A phenylalanine on one helix of the target lay against two helices of the starting binder at once. The target was the chemotaxis protein CheX from a Halanaerobiaceae bacterium, and the design was a 92-residue minibinder.

Target sequence: MKATYINPIYIAAREVFQNMFSIELEREDLRVDEKIVPNHVINVSIGITGDLKGTIVFSFPEEMVFNLVEEMAGMEFKEFDTFMASAIGELANIITGNAMSNLSESGYSCNIVPPQITVGLNKSFSTASKQILIIPIQAGNKNFDLYISIKE

Starting binder: MDFFDDRSEDSRELHRRLVERVIEKSFDEEDVRELRRAVRRVMGSKRRLQYRLAFLIAILRREAEARGFSREIVEQIDDLERELARYIAENR

Folding the sequences together gives this model.
């Protein structure tokens, strides 16, 4: 796992949160694990193909997803439904698309696979690598996690 | 007090109305024309408004497909999505 392809991913998340929500992200201490077992209820999995291969998982607390989607949609929601799943999936798409653009500037040509949204705890995700980088991220008074399992 | 807050509020109102119309299956050609005008207007504005509209369009396209709207409606939304995404990418 190299900083040269981890940093472009984090930078993309930081840029989107600043541009879309006026939220300045703060990265906490990085962690490493052998499995992706997310700590939060709403999980968005995006596949990566090309020069880099693997998976990026965004793990959000449910309340955070409501806050983000309501800000983007300009309306309130009472339940996590198919619209909410689509919406948080699109946020992840935007972040990952920008990450791929940043990686292209660093010499990595990659594509993304449409997001898969999973709701619930105690879910595991298949990974191409036994080494998973975990980036805990503070977004205002909320936290989410970014799981990165990619390799050349 | 914040000039862009006023413009953001206008964007939010459009966003809410179009999302509601897709959900209620009442979204039509006139809504597409309104969306097209919004895309052109936002290209000269703040990056935050561009991202918000890009998000709206992506959601509208996906929901319109899922709810069985005509191919013509879905294709027009898809064209707008690609146009704005290209603009944002070229002006990062």
């Amino acid at each position: 796992m190299k900083a040269t392809y981890i940093n472009p991913i984090y930078i993309a998340a930081r840029e989107v949160f600043q541009n879309m929500f006026s939220i300045e992200l703060e990265r906490e201490d990085l962690r490493v694990d052998e499995k992706i077992v997310p700590n939060h209820v709403i999980n968005v999995s995006i596949g990566i193909t090309g020069d880099l291969k693997g998976t990026i998982v965004f793990s959000f607390p449910e309340e955070m997803v409501f806050n983000l989607v309501e800000e983007m949609a300009g309306m309130e929601f009472k339940e996590f439904d198919t619209f909410m799943a689509s919406a948080i999936g699109e946020l992840a798409n935007i972040i990952t698309g920008n990450a791929m653009s940043n990686l292209s500037e660093s010499g990595y040509s990659c594509n993304i696979v449409p997001p898969q949204i999973t709701v619930g705890l105690n879910k595991s995700f298949s990974t191409a690598s036994k080494q998973i980088l975990i980036i805990p991220i503070q977004a205002g008074n909320k936290n989410f996690d970014l799981y990165i399992s990619i390799k050349e | 007090m914040d000039f862009f807050d006023d413009r953001s509020e206008d964007s939010r109102e459009l966003h809410r109305r179009l999302v509601e119309r897709v959900i209620e299956k009442s979204f039509d050609e006139e809504d597409v024309r309104e969306l097209r005008r919004a895309v052109r207007r936002v290209m000269g504005s703040k990056r935050r408004l561009q991202y918000r509209l890009a998000f709206l369009i992506a959601i509208l396209r996906r929901e319109a497909e899922a709810r069985g709207f005509s191919r013509e409606i879905v294709e027009q939304i898809d064209d707008l999505e690609r146009e704005l995404a290209r603009y944002i990418a070229e002006n990062r």

Every structure and outcome here was computed, so the effects on binding are presumably sensible estimates, but none was measured.

That phenylalanine was target Phe83. The binder's first helix also met target Glu71 to Met75, while its third helix reached from target Asn19 and Met20 across to Ala87 and Glu90.

## Variant 1: R62Y

The R62Y variant was predicted to bind less tightly than the starting design. Binder Arg62, on the third helix, had formed a salt bridge with target Glu90, whereas the neutral tyrosine leaned on target Ser86. Losing the charge pair without adequate compensation may explain the decline. Arginine stayed.

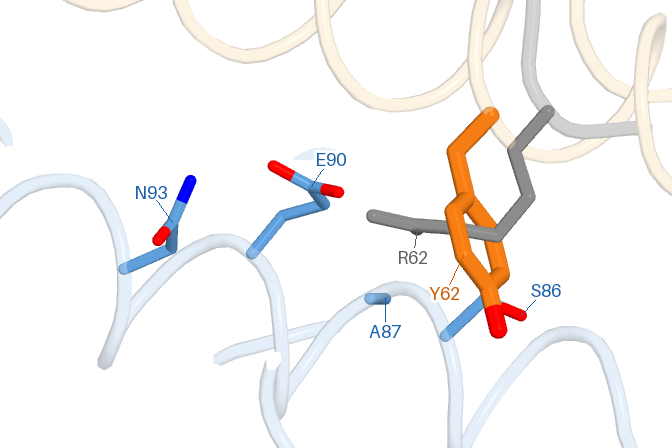
R62Y beside target Ser86, Ala87 and Glu90, with the old side chain gray, the new one orange and target residues blue. Dashes in these pictures mark polar contacts in a single prediction; the text goes by what most predictions agree on, which may be fewer bonds.

## Variant 2: R48K

Introducing R48K increased the binder's predicted affinity. On the third helix, lysine kept arginine's hydrogen bond to target Ser22 and added packing against target Asn19, perhaps because its smaller tip fitted more easily. Elsewhere, binder Ile23 reached target Phe83, and binder Arg16 traded a hydrogen bond to the backbone of target Gly74 for one to Ala73. R48K was carried forward.

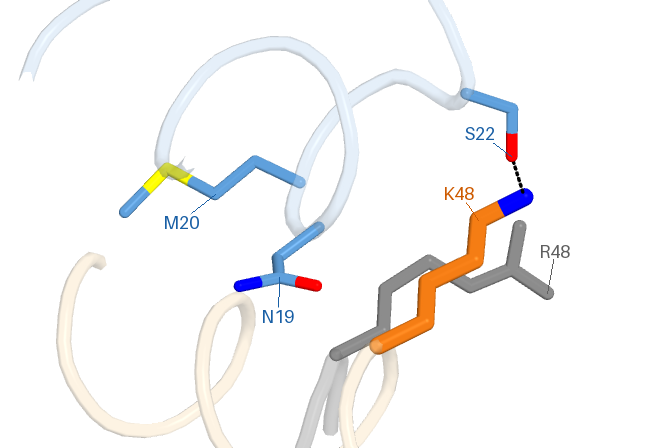
R48K beside target Asn19, Met20 and Ser22.

## Variant 3: R52K+R62N

In the R52K+R62N variant, modelled recognition of the target was much poorer than in the best design so far. Binder Arg52, on the third helix, had hydrogen-bonded to the backbone of target Met20 and rested against Met20, Glu71 and Met72. Lysine preserved only its salt bridge to Glu71. Binder Asn62 left target Glu90 to hydrogen-bond with Ser86. Either substitution could have done the harm, and neither was kept.

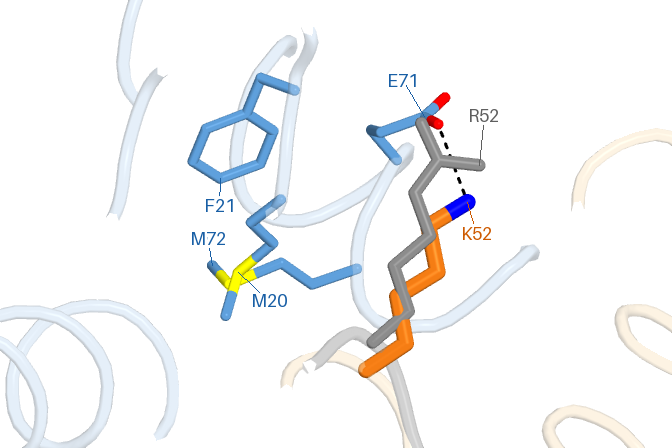
R52K beside target Met20, Glu71 and Met72.

## Variant 4: V19T+I23Q

With V19T+I23Q, predicted binding moved sharply downward. On the first helix, binder Val19 had covered target Ala73, Met75 and Phe83, and binder Ile23 also touched Phe83. Threonine retained only Phe83, and glutamine merely grazed it. Polar groups probably suited this greasy patch poorly, though their separate effects were unknown. The pair was dropped.

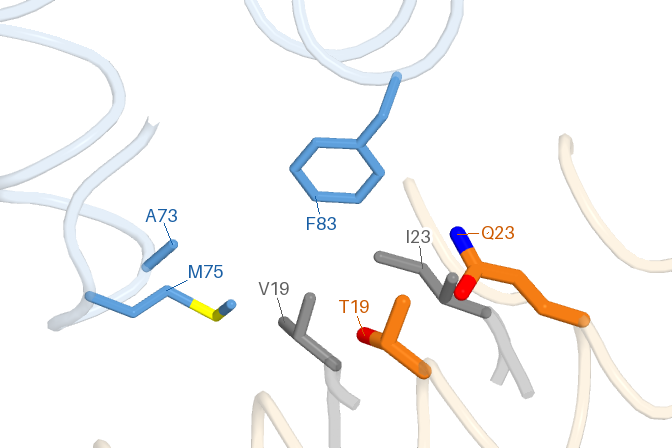
V19T+I23Q beside target Ala73, Met75 and Phe83.

## Variant 5: E63R

The E63R variant was expected to bind far less tightly than the best design so far. Binder Glu63, on the third helix, had lain against target Phe83 and hydrogen-bonded to Ser86. With arginine, the binder could not be placed reliably. The longer, oppositely charged side chain may have been incompatible with the site, and glutamate remained.

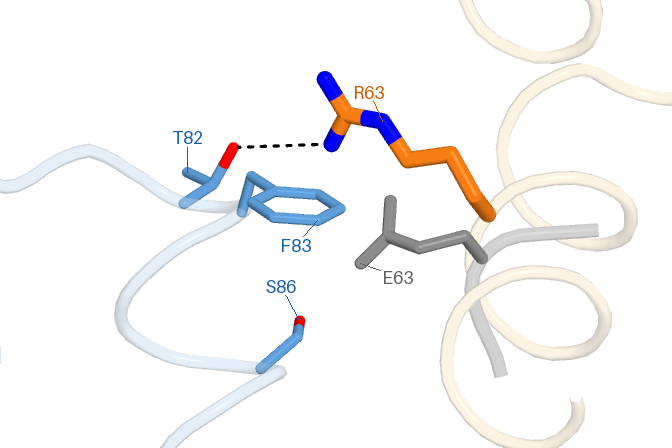
E63R beside target Thr82, Phe83 and Ser86.

## Variant 6: R16Y+I59H

Introducing R16Y+I59H greatly decreased computed affinity. On the first helix, binder Tyr16 still touched target Met75 but lost arginine's contact with Gly74 and its backbone hydrogen bond with Ala73. On the third, binder His59 kept target Phe83 but lost Ala87. The rigid rings may have disturbed a close fit, but neither could be blamed alone. Both were discarded.

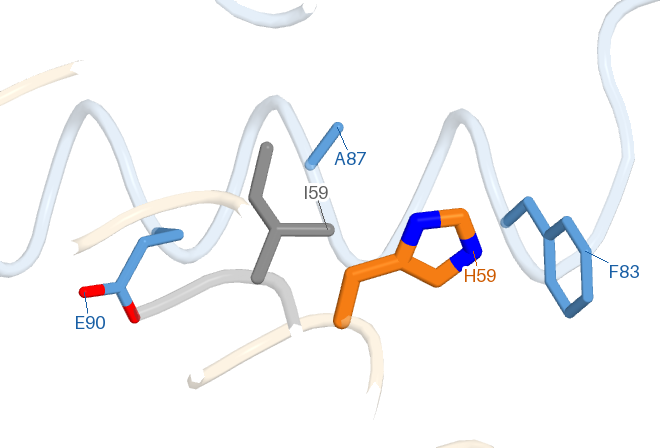
I59H beside target Phe83, Ala87 and Glu90.

## Variant 7: H15V

In the H15V variant, predicted recognition was poorer. Binder His15, on the first helix, had hydrogen-bonded to the backbone of target Met72. Valine's side chain cannot do this, and its packing against target Ala73 apparently did not make up the difference. Histidine was retained.

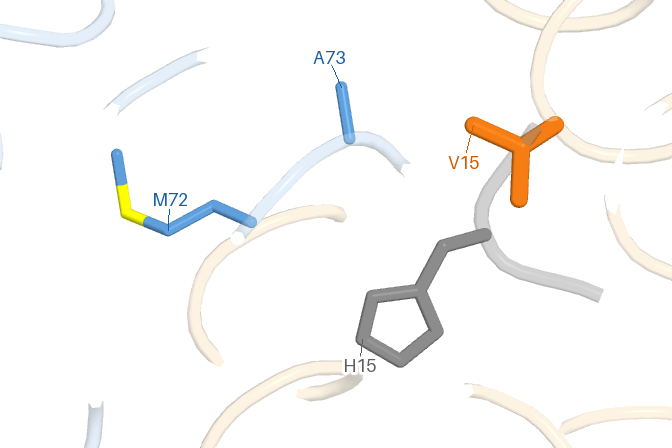
H15V beside target Met72 and Ala73.

## Variant 8: I23A+R47E

For I23A+R47E, modelled binding fell steeply. Binder Ala23 no longer reached target Phe83. On the third helix, binder Glu47 packed against target Asn19 as arginine had, and added a hydrogen bond to it. Binder Arg61 also lost a salt bridge with target Glu90. Reduced hydrophobic cover, the charge reversal or both could have been responsible, and the pair was set aside.

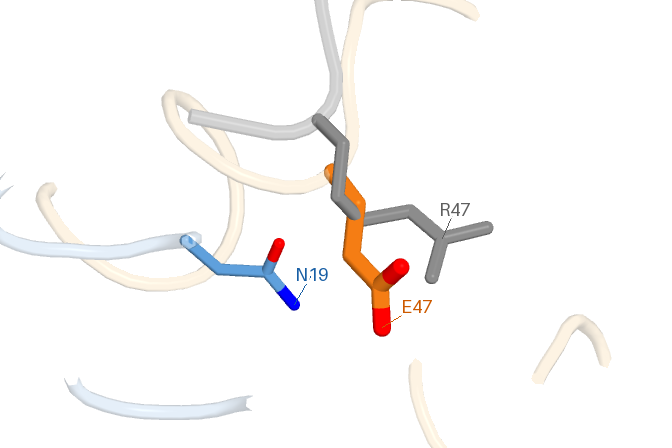
R47E beside target Asn19.

## Variant 9: E63V

The E63V variant was predicted to bind less tightly than the best design so far. Valine preserved contact with target Phe83 but gave up the negative charge and the hydrogen bond to target Ser86. Packing alone thus seemed insufficient here, and valine was not adopted.

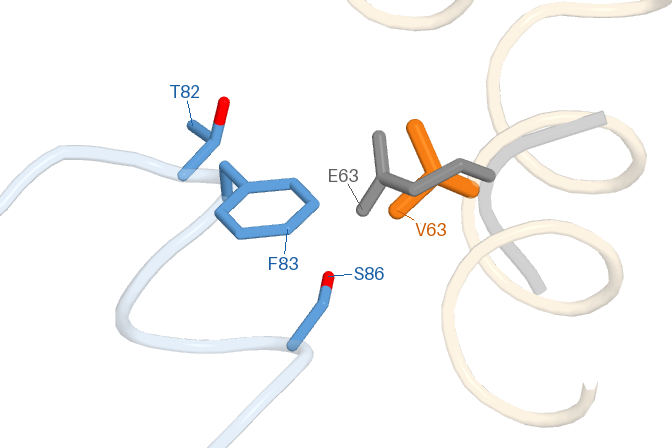
E63V beside target Thr82, Phe83 and Ser86.

## Variant 10: E63K

Introducing E63K greatly reduced predicted affinity. Where glutamate had engaged target Phe83 and Ser86, lysine left the binder without a trustworthy placement. The parallel with arginine suggested that long, positive side chains were poorly tolerated here. Glutamate again stayed.

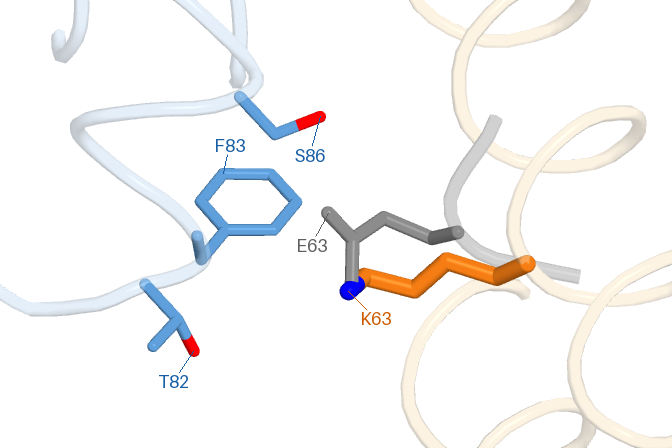
E63K beside target Thr82, Phe83 and Ser86.

## Variant 11: R52Q

In the R52Q variant, modelled recognition was much better. Glutamine kept the packing against target Met20 and the hydrogen bond to its backbone, while giving up target Glu71 and Met72, salt bridge included. A compact, neutral amide may have supplied that hydrogen bond at a lower cost of burial than a charged group, although the contacts alone did not explain so large a gain. R52Q joined R48K in the best design so far.

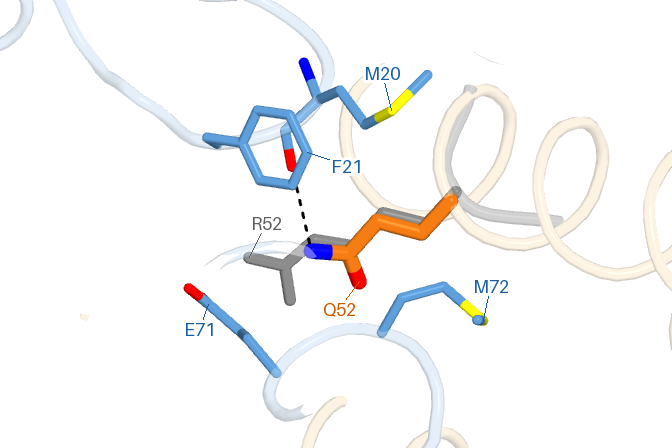
R52Q beside target Met20, Phe21, Glu71 and Met72.

## Variant 12: E63Q

With E63Q, predicted binding went down. Glutamine kept glutamate's contacts with target Phe83 and Ser86 and even added a hydrogen bond to the backbone of Thr82, so the contacts did not account for the loss. Taken with the other substitutions here, this suggested that the negative charge itself mattered. Glutamate was kept.

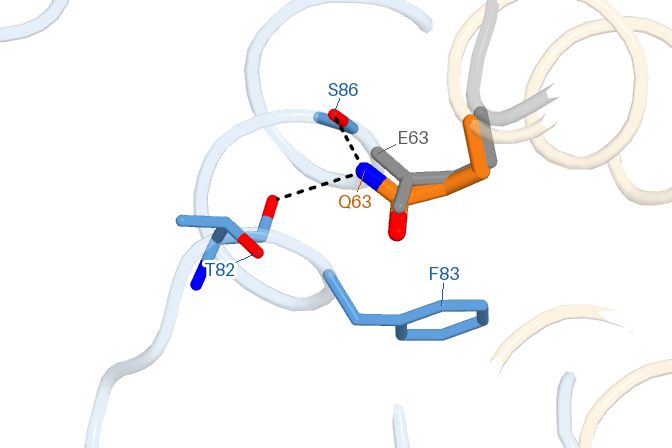
E63Q beside target Thr82, Phe83 and Ser86.

## Variant 13: F55W+R62V

The F55W+R62V variant was expected to bind more tightly than the best design so far. Binder Phe55, on the third helix, had occupied a largely hydrophobic pocket of target Met20, Phe21, Met72, Ala87, Glu90, Leu91 and Ile94. Tryptophan, larger and bearing a ring NH, also reached Leu68 and hydrogen-bonded to the Ala87 backbone. Binder Val62 still touched target Glu90 but lost the salt bridge and the Ser86 contact, while binder Met1 and Phe4 gained contacts with target Gly140 and Phe21, respectively. A fuller pocket plausibly helped, but neither substitution was tested alone. Both were carried forward.

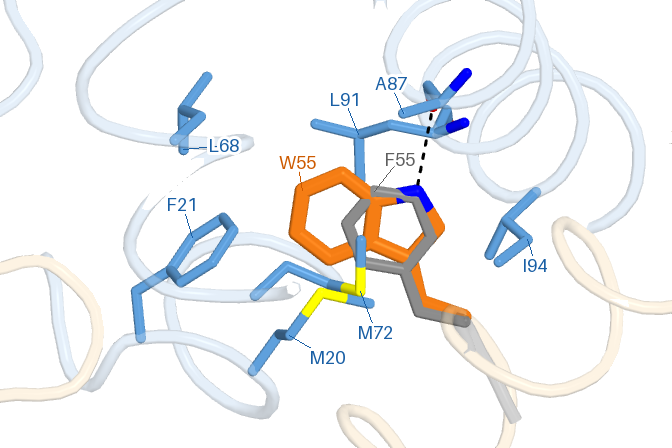
F55W among target Met20, Phe21, Leu68, Met72, Ala87, Leu91 and Ile94.

## Variant 14: Q52K

Introducing Q52K sharply lowered computed affinity. The hydrogen bond to the backbone of target Met20 disappeared, lysine found no lasting partner, and the binder sat differently on the target. Both variants with lysine here lacked that bond, which suggested that it helped anchor the binder. Glutamine remained.

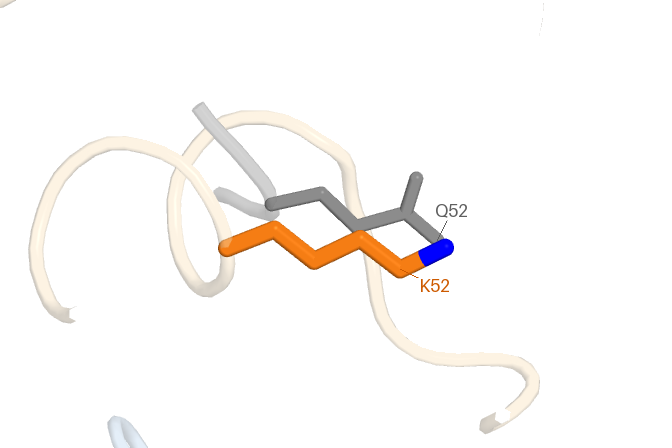
Q52K, with the previous binder superimposed on the new pose and no target residue near enough to draw.

## Variant 15: K48T

In the K48T variant, predicted recognition was far poorer. Binder Lys48 had hydrogen-bonded to target Ser22, and with threonine no dependable arrangement of the complex emerged. Threonine was perhaps too short to span a gap that lysine and arginine both crossed. Lysine stayed.

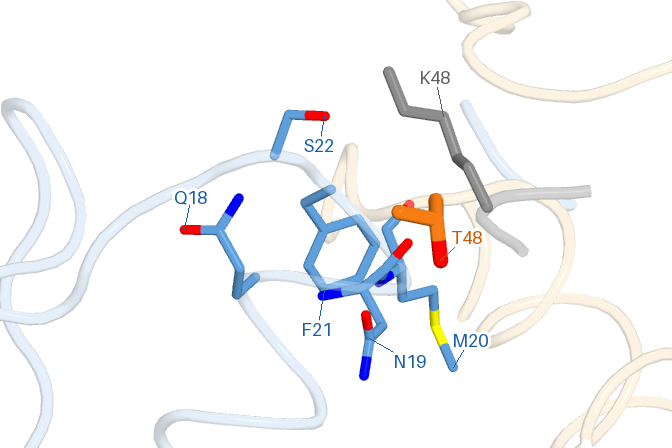
K48T, superimposed on the earlier design's pose, beside target Asn19, Met20 and Ser22.

## What the predictions favored

The best design overall carried R48K+R52Q+F55W+R62V. It was predicted to bind far better than the start, with a confidently modelled interface.

Final binder: MDFFDDRSEDSRELHRRLVERVIEKSFDEEDVRELRRAVRRVMGSKRKLQYQLAWLIAILRVEAEARGFSREIVEQIDDLERELARYIAENR

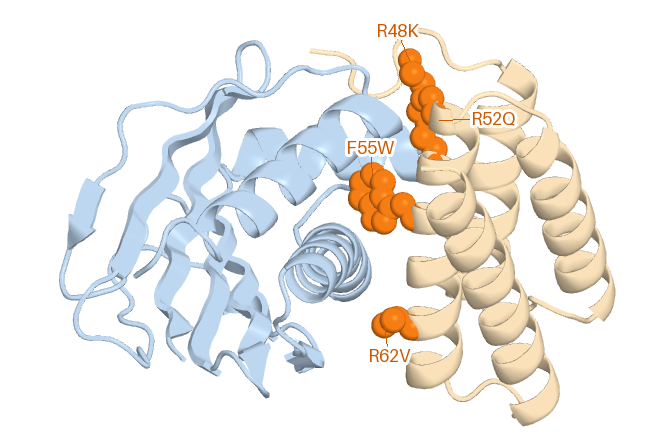
The final complex, with the target pale blue, the binder pale orange and side chains that differ from the start as orange spheres.

The predictions favored a large aromatic at binder position 55, in the pocket between target Met20, Met72 and Ala87; tryptophan there, together with valine at 62, did best. They also favored aliphatic side chains at binder positions 19, 23 and 59 around target Phe83, though that evidence came only from paired substitutions.

Around this core, the preferred binder residues made hydrogen bonds: Gln52 to the backbone of target Met20, His15 to the backbone of target Met72, Lys48 to target Ser22, and Glu63 to target Ser86. Salt bridges from binder positions 52 and 62 appeared dispensable. The choices to avoid in the binder, by these predictions, were lysine at 52, threonine at 48, valine at 15, tyrosine at 62, polar or undersized replacements in the aliphatic cluster, and loss of the negative charge at 63, above all its reversal.